A tryptophan in a loop near the C terminus is the most distinctive residue of the site examined on this target, a bacterial methyltransferase. The rest of the site comprised an N-terminal helix with small alanine side chains, a few other helical residues and a second loop bearing acidic and polar groups. The binder was a nanobody (VHH) of 121 residues.

The target sequence was: MGSDSLYQAIWAVVATVPPGWVTTYGEVARRLERCGSRQVGYALSALEAGSDIPWHRVVNRLGEISPRSQGDDHHQRERLEEEGVLFDGRGRIDLERYRWELGWESGRGERR

The starting nanobody sequence was: EVQLVESGGGLVQPGGSLRLSCAASGSIEIVIKWAWYRQAPGKGRELVAGIDILGFLNYADSVKGRFTISRDNAKNTLYLQMNSLRPEDTAVYYCAFTQINVKSQKIYNYWGQGTLVTVSS

Co-folded model of the target and the binder:
């Protein structure tokens, strides 16, 4: 795809993650097969504050939110908690419980 | 603005086949998913089949092996091939289209008006 934006592809994949669920930088990158987790982070950082793209639903492979997102301007944890996502005592999300499997062929869909 | 026009519905006998089409027109930007839903009288709307931006498919368990979703990007048209139709497939079938507006970064959902499929002896 010569004229498509990698950022647009990343945004589209992230936009499929429903409220109350999360994905990881690595899962997004693996699904696209043409970028790394770092590029996913760059694309999400390029979003405007009023974006509908749910960047707050992207966490690292340990279930941790970004250190940059913990400032007053970002509120990633607060947005996830409003969607019903729980953090443990170390500030981590249980990915076994909350990870959305990208790709419709996974057969999951009962937790919405 | 995007418009979706469904066609191909009708009356068919059990075991028969129909092919639904959903033509999209207007300002098409970043499509994140395109899907068929159905709603039988007195029931909730359910996903039948969908395709995401990466080409991955999702089928309701009740239609797996009988229905096939596909799209033609050149025609901006989504298809649903429905084989081995059963009376419980009777419903209004709706096309749904979700896209991101690039400039505003807002997500929009569009729905067609629906096409009726009746499976009856």
């Amino acid at each position: 795809m010569g004229s498509d934006s990698l950022y647009q592809a990343i945004w589209a994949v992230v936009a499929t993650v429903p409220p109350g669920w999360v994905t990881t930088y690595g899962e997004v990158a693996r699904r696209l097969e043409r970028c790394g987790s770092r590029q996913v982070g760059y694309a999400l950082s390029a979003l405007e504050a009023g974006s509908d793209i749910p960047w707050h639903r992207v966490v690292n492979r340990l279930g941790e939110i970004s250190p940059r997102s913990q400032g007053d301007d970002h509120h990633q944890r607060e947005r996830l908690e409003e969607e019903g996502v729980l953090f443990d005592g170390r500030g981590r999300i249980d990915l076994e419980r909350y990870r959305w499997e990208l790709g419709w062929e996974s057969g999951r869909g009962e937790r919405r | 603005e995007v418009q979706l026009v469904e066609s191909g519905g009708g009356l068919v006998q059990p075991g028969g086949s129909l092919r639904l089409s959903c033509a999209a027109s207007g300002s098409i930007e970043i499509v994140i998913k395109w899907a068929w839903y159905r709603q039988a009288p007195g029931k909730g709307r359910e996903l039948v089949a969908g395709i995401d931006i990466l080409g991955f498919l999702n089928y309701a368990d009740s239609v797996k092996g009988r229905f096939t979703i596909s799209r033609d990007n050149a025609k901006n048209t989504l298809y649903l091939q429905m084989n081995s139709l059963r009376p419980e497939d009777t419903a209004v079938y709706y096309c749904a289209f979700t896209q991101i507006n690039v400039k505003s970064q807002k997500i929009y959902n569009y729905w067609g008006q629906g096409t009726l499929v009746t499976v009856s002896s």

Residues were numbered sequentially along each chain, not by an antibody numbering scheme. All structures and binding outcomes were estimated by computation, and none was measured. At each step, a mutation was made in the best design so far, termed the parent sequence, and the variant was compared with it.

The first step changed I to L at position 53 of the binder, in CDR2, where the isoleucine rested against target A12. Predicted affinity after the mutation stood below that of the parent sequence, which was retained. Leucine still reached A12, so no lost contact explained the result. The two side chains are isomers, and isoleucine's branch near the backbone may simply have fitted better.

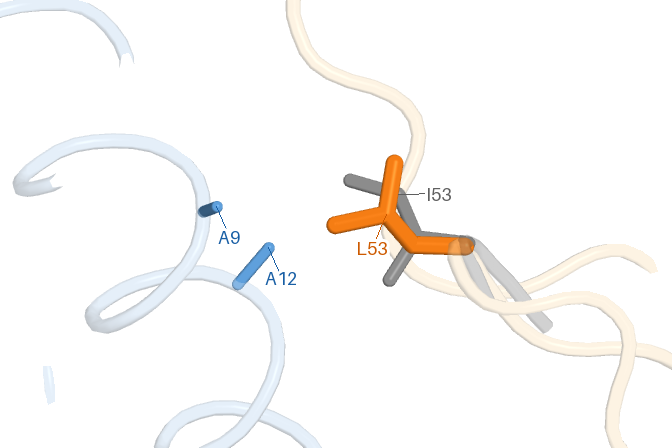
I to L at position 53 is shown beside target A9 and A12, with the old side chain gray, the new one orange and target residues blue. Each close-up shows one of several predicted models, with close polar atoms joined by dashes; the text goes by what most predictions agree on, which may be fewer bonds.

In CDR1, I was changed to N at position 32, where the isoleucine covered target A12 and A15. Modelled binding worsened sharply, and the mutation was discarded. Asparagine kept the contact with A15 but lost A12. Alanine side chains offer no hydrogen-bonding partners, so a polar amide was probably a poor replacement for hydrocarbon on this face of the helix.

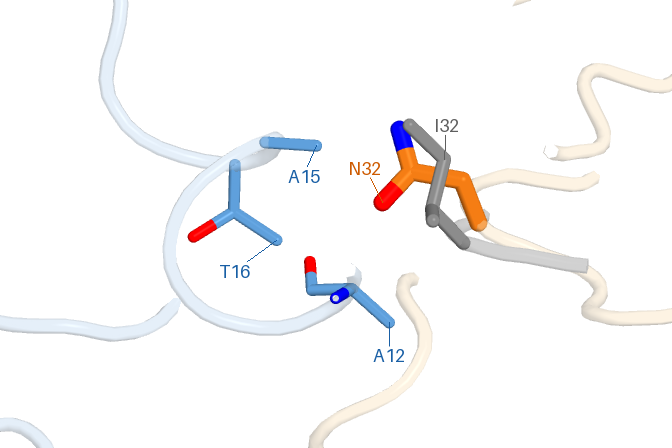
I to N at position 32 is shown with target A12, A15 and T16.

The next step changed I to L at position 100, a CDR3 residue in contact with target A12 and I53. The predicted interface became neither appreciably stronger nor weaker, and isoleucine stayed. Leucine touched only target I53, and the nanobody shifted its pose. This nonpolar patch apparently accommodated either isomer, given some rearrangement.

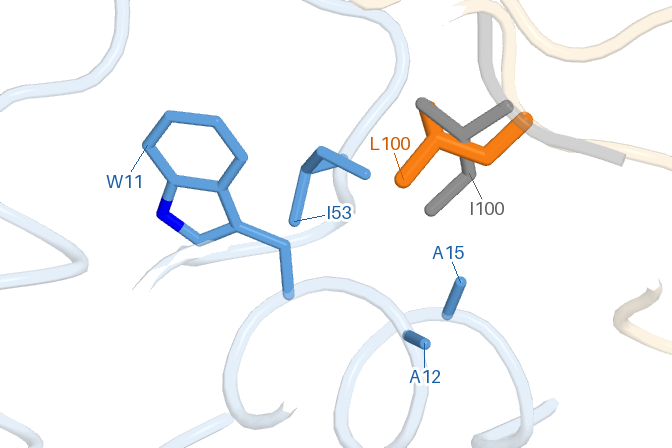
I to L at position 100 is shown with target W11, A12, A15 and I53.

A was then changed to W at position 35 in CDR1, where the alanine only grazed target W104. The variant showed essentially no change in computed affinity and was not adopted. The tryptophan formed no lasting contact with the target, suggesting that its added bulk lay outside the interface.

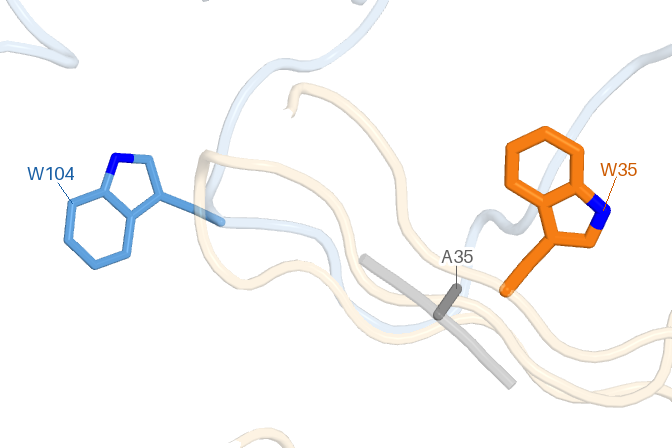
A to W at position 35 is shown with target W104.

Q to Y at position 105 altered a well-connected CDR3 residue. The glutamine lay against target L47, E48 and S51, hydrogen bonded to S51 and the backbone of E48, and formed a backbone-to-backbone hydrogen bond with D52. Predicted affinity fell far below that of the parent sequence, which was kept. The tyrosine variant could not be placed reliably on the target, so its contacts were unknown. A rigid ring plausibly could not occupy the space used by a slender, flexible amide.

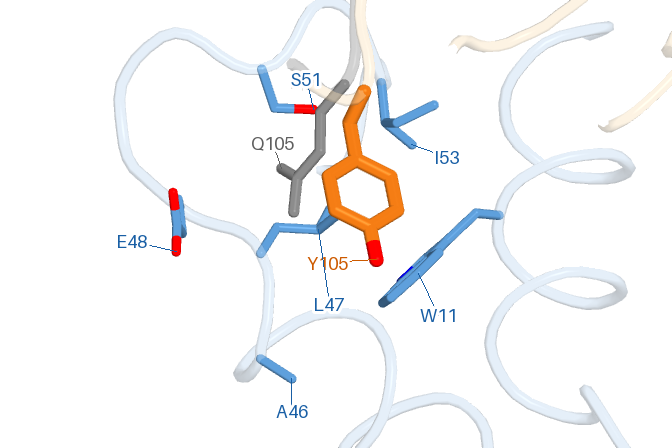
Q to Y at position 105 is shown with target W11, L47, E48, S51 and I53.

The following step changed N to E at position 58 in CDR2, where the asparagine leaned on target W104. Binding was predicted to worsen, and the mutation was dropped. Glutamate also touched W104, leaving the contacts uninformative. One possible cause was its negative charge, introduced near a target loop that already carried E105.

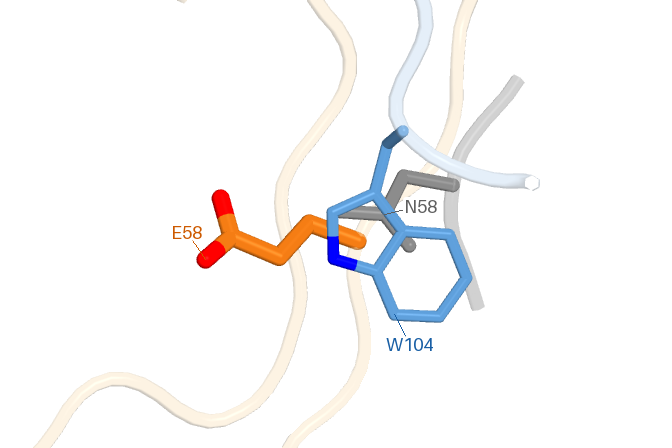
N to E at position 58 is shown with target W104.

Q was next changed to I at position 105, replacing the side chain that hydrogen bonded to target E48 and S51. The modelled interface became much weaker, and glutamine was retained. Isoleucine touched target W11, S51 and I53 and preserved the backbone bond with D52, but both side-chain hydrogen bonds disappeared, and binder I32 lost contact with target A15. The new nonpolar contacts apparently could not repay these losses.

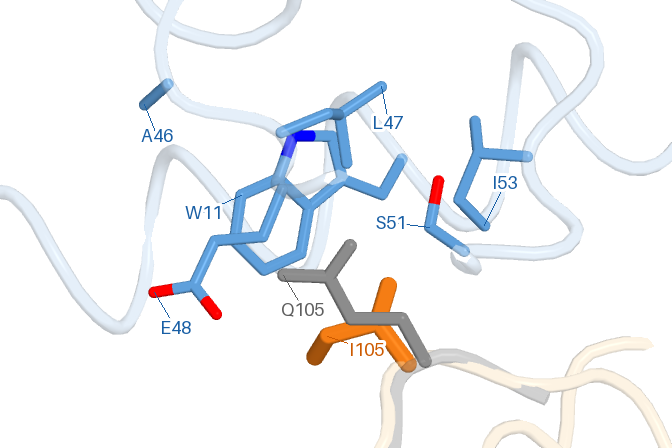
Q to I at position 105 is shown with target W11, L47, E48, S51 and I53.

Further toward the start of CDR3, V was changed to I at position 102, where the valine abutted target Q8. Computed affinity was about unchanged, so the parent sequence stood. Isoleucine maintained the contact with Q8, while binder I32 lost its contact with target A12. The extra carbon seemed to be tolerated without offering any net benefit.

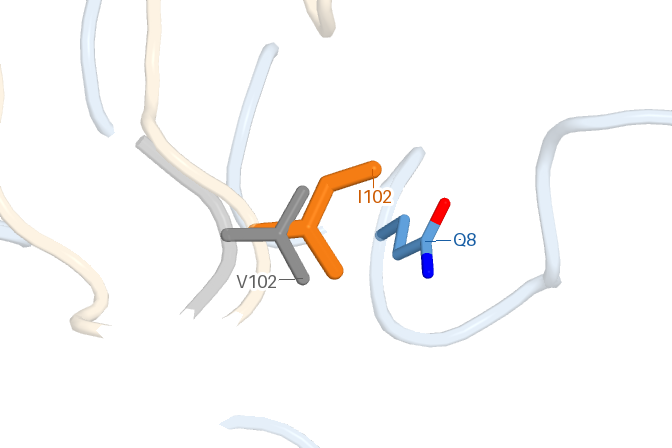
V to I at position 102 is shown with target Q8.

Q to A at position 105 cut the glutamine that engaged target L47, E48 and S51 down to a methyl group. Predicted affinity stood below that of the parent sequence, and the mutation was rejected. Alanine touched target W11 and I53 and kept the backbone bond with D52, but the side-chain hydrogen bonds were gone, as was the salt bridge from binder K106 to target D52. The penalty was milder than with isoleucine or tyrosine, suggesting that losing the amide carried one cost and inserting ill-fitting bulk another.

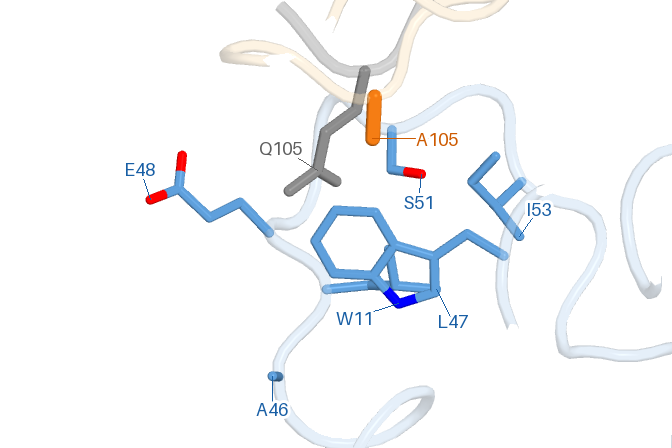
Q to A at position 105 is shown with target W11, L47, E48, S51 and I53.

The next step changed W to M at position 34, a CDR1 residue with no persistent target contact. Modelled binding improved, and this variant became the parent sequence. Methionine made no persistent contact either, and binder I53 lost its contact with target A12, so the contacts did not account for the gain. A smaller, more flexible residue may have let the neighbouring loops settle differently.

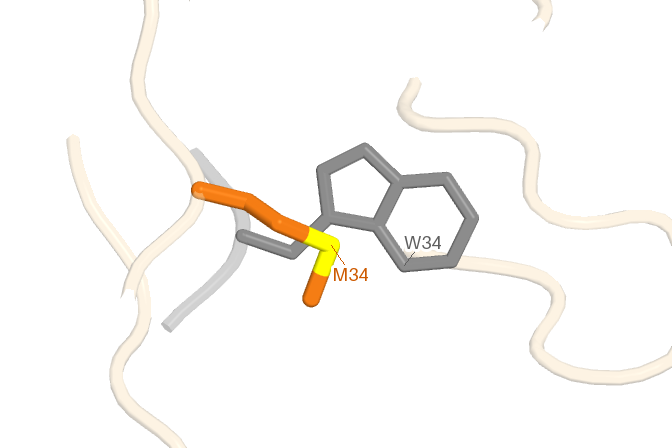
W to M at position 34 is shown, with no target residue near enough to be drawn.

On this new background, I was changed to T at position 30 in CDR1, where the isoleucine lay against target Q8. The predicted interface became weaker, and the mutation was not kept. Threonine had no stable contact with the target. It shares isoleucine's branching but is shorter and more polar, and it probably lacked the hydrocarbon reach needed to cover Q8.

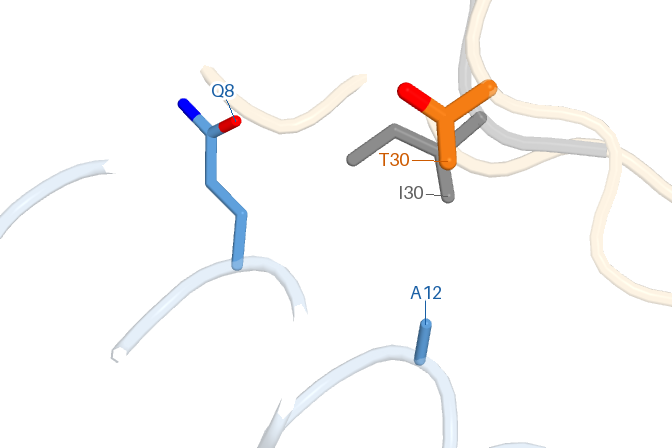
I to T at position 30 is shown with target Q8 and A12.

K was then changed to M at position 33 in CDR1. The lysine had contacted target W104 in the starting design, but in the current parent sequence it only brushed T16. The variant showed a loss in computed affinity and was set aside. Methionine did make contact with W104, so an added contact was no guarantee of improvement. The lysine's positive charge may have been useful near this rather acidic region of the target.

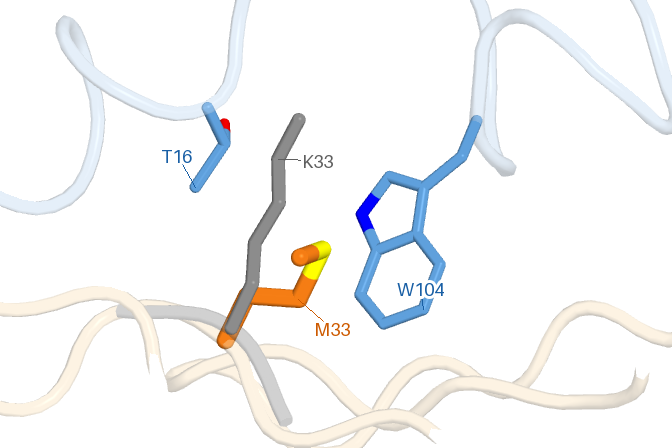
K to M at position 33 is shown with target T16 and W104.

Q to I at position 105 was repeated with binder M34 in place, where the glutamine touched target W11 in addition to its earlier partners. Predicted affinity stood far below that of the parent sequence, and glutamine again remained. Isoleucine contacted target W11, S51 and I53 and kept the backbone bond with D52, but could not reproduce the amide's hydrogen bonds. Binder K106 also lost its salt bridge to target D52, and binder I107 its contact with target I53. The need for glutamine thus appeared to hold on both backgrounds.

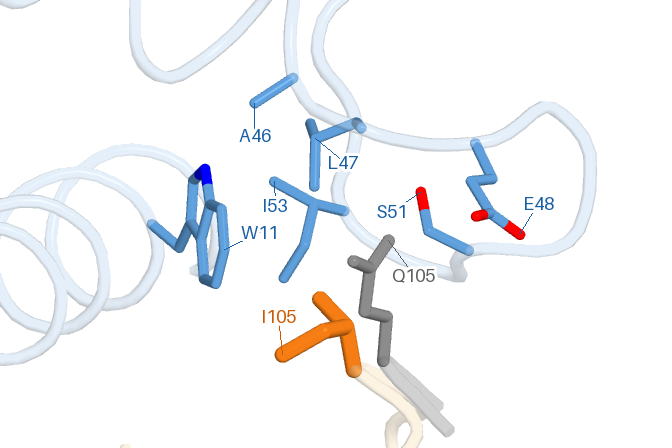
Q to I at position 105, on the M34 background, is shown with target W11, L47, E48, S51 and I53.

In CDR2, F was changed to N at position 56, where the ring rested on target G103. Binding was predicted to improve, and the mutation joined M34 in a new parent sequence. Asparagine touched target G103 and W104 and hydrogen bonded to the backbone of L102. Glycine leaves the neighbouring backbone exposed, and a small polar residue probably suited that surface better than a bulky aromatic one.

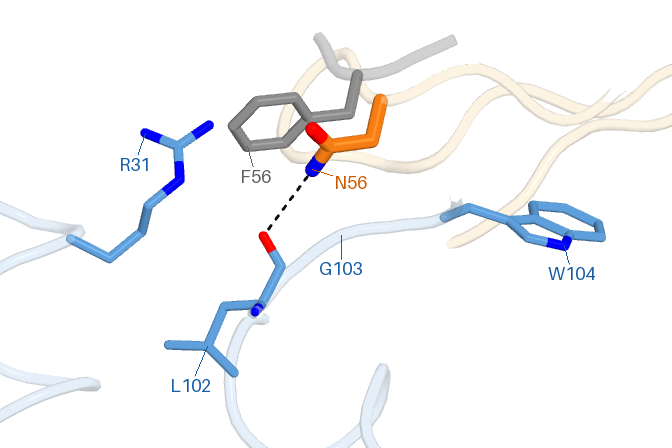
F to N at position 56 is shown with target R31, L102, G103 and W104.

The adjacent residue was changed from L to I at position 57. This leucine had initially formed a backbone hydrogen bond with target E105, but now only skimmed W104, E105 and S106. The modelled interface became neither stronger nor weaker to any clear degree, and leucine was kept. Isoleucine had no sustained target contact, consistent with a peripheral position at which branching mattered little.

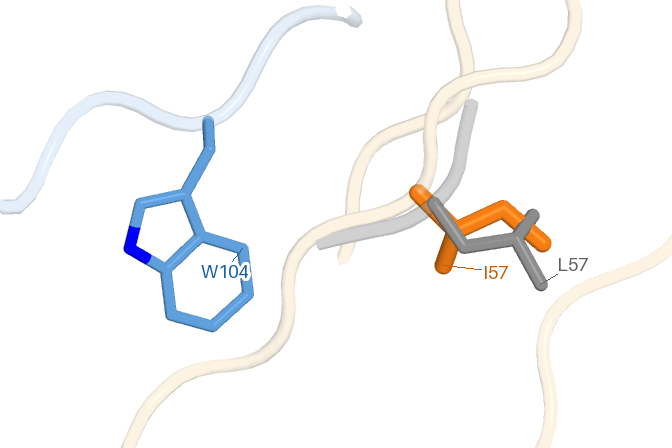
L to I at position 57 is shown with target W104.

K was next changed to R at position 33, where the lysine by now had no consistent contact with the target. Computed affinity showed no real change, and the mutation was not carried forward. Arginine approached target T16 only marginally. Together with the methionine result on the earlier parent sequence, this suggested that a charged, polar side chain mattered more here than direct contact.

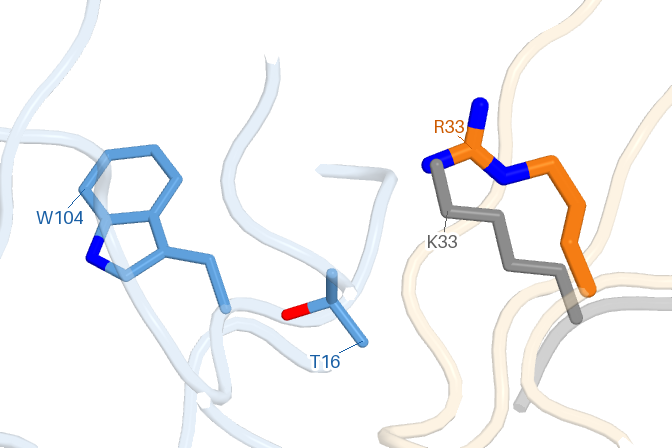
K to R at position 33 is shown with target T16 and W104.

I to Y at position 107 altered a CDR3 residue that lay against target D52 and hydrogen bonded to it through its own backbone. Predicted affinity stood far below that of the parent sequence, so isoleucine was retained. No dependable binding pose emerged for the variant. The larger ring may have crowded the target loop and disturbed the hydrogen bonds made by this stretch of CDR3, although no contacts were available to confirm this.

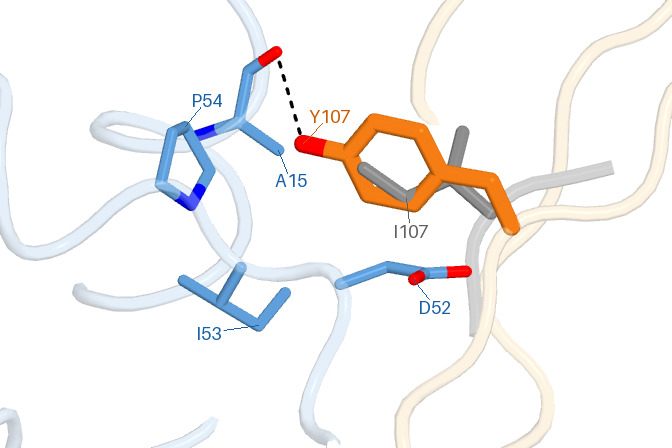
I to Y at position 107 is shown with target A15, D52, I53 and P54.

N was then changed to Q at position 58, lengthening the amide side chain that touched target W104. Modelled binding held at about the same level, and asparagine stayed. Glutamine made no regular contact with the target, implying that this contact with W104 was dispensable. Since glutamine resembles glutamate in size, the earlier penalty more likely arose from charge than from length, although the backgrounds differed.

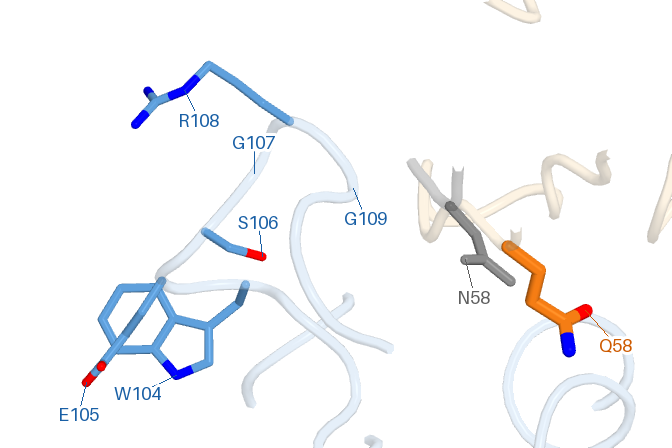
N to Q at position 58 is shown with the target loop from W104 to G109.

N to S at position 56 shortened the residue that touched target G103 and W104 and hydrogen bonded to L102. The predicted interface became neither noticeably stronger nor weaker, and the parent sequence was unchanged. Serine lost these interactions and made only glancing contact with target G107. The earlier gain at this position therefore probably owed more to removing phenylalanine than to the new hydrogen bond.

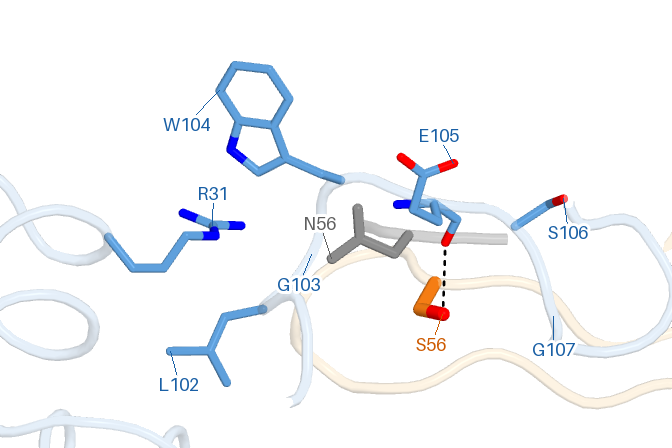
N to S at position 56 is shown with target R31 and the loop from L102 to G107.

The best design overall carried two mutations, W to M at position 34 and F to N at position 56. It was predicted to bind better than the starting nanobody, and its interface was modelled with moderate confidence.

Its sequence was: EVQLVESGGGLVQPGGSLRLSCAASGSIEIVIKMAWYRQAPGKGRELVAGIDILGNLNYADSVKGRFTISRDNAKNTLYLQMNSLRPEDTAVYYCAFTQINVKSQKIYNYWGQGTLVTVSS

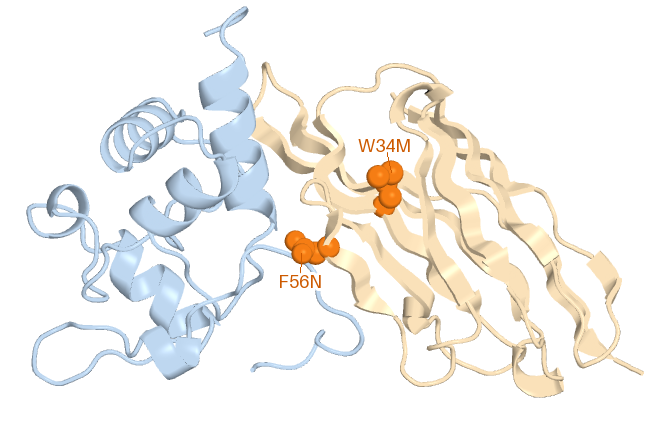
The final complex is shown with the target in pale blue, the binder in pale orange and the side chains that differ from the start as orange spheres.

Taken together, the predictions favored a binder that met the target's E48 to D52 loop with precise polar contacts. Binder Q105 supplied side-chain hydrogen bonds that no tested replacement matched, K106 bonded to the backbone of target G50, and I107 lay against D52. Along the target's N-terminal helix, they favored aliphatic side chains: isoleucine at binder positions 30 and 32, isoleucine or leucine at 100, valine or isoleucine at 102, and isoleucine over leucine at 53. Binder L54 also contacted target V13, R31 and L102, but was never varied.

Near target W104, the predictions favored a small polar residue at binder position 56, a neutral amide at 58 and a basic residue at 33, while away from direct contact they preferred methionine to tryptophan at 34. The choices they advised against most strongly were tyrosine at 105 or 107, isoleucine at 105 and asparagine at 32, followed by alanine at 105, threonine at 30, methionine at 33, glutamate at 58 and phenylalanine at 56.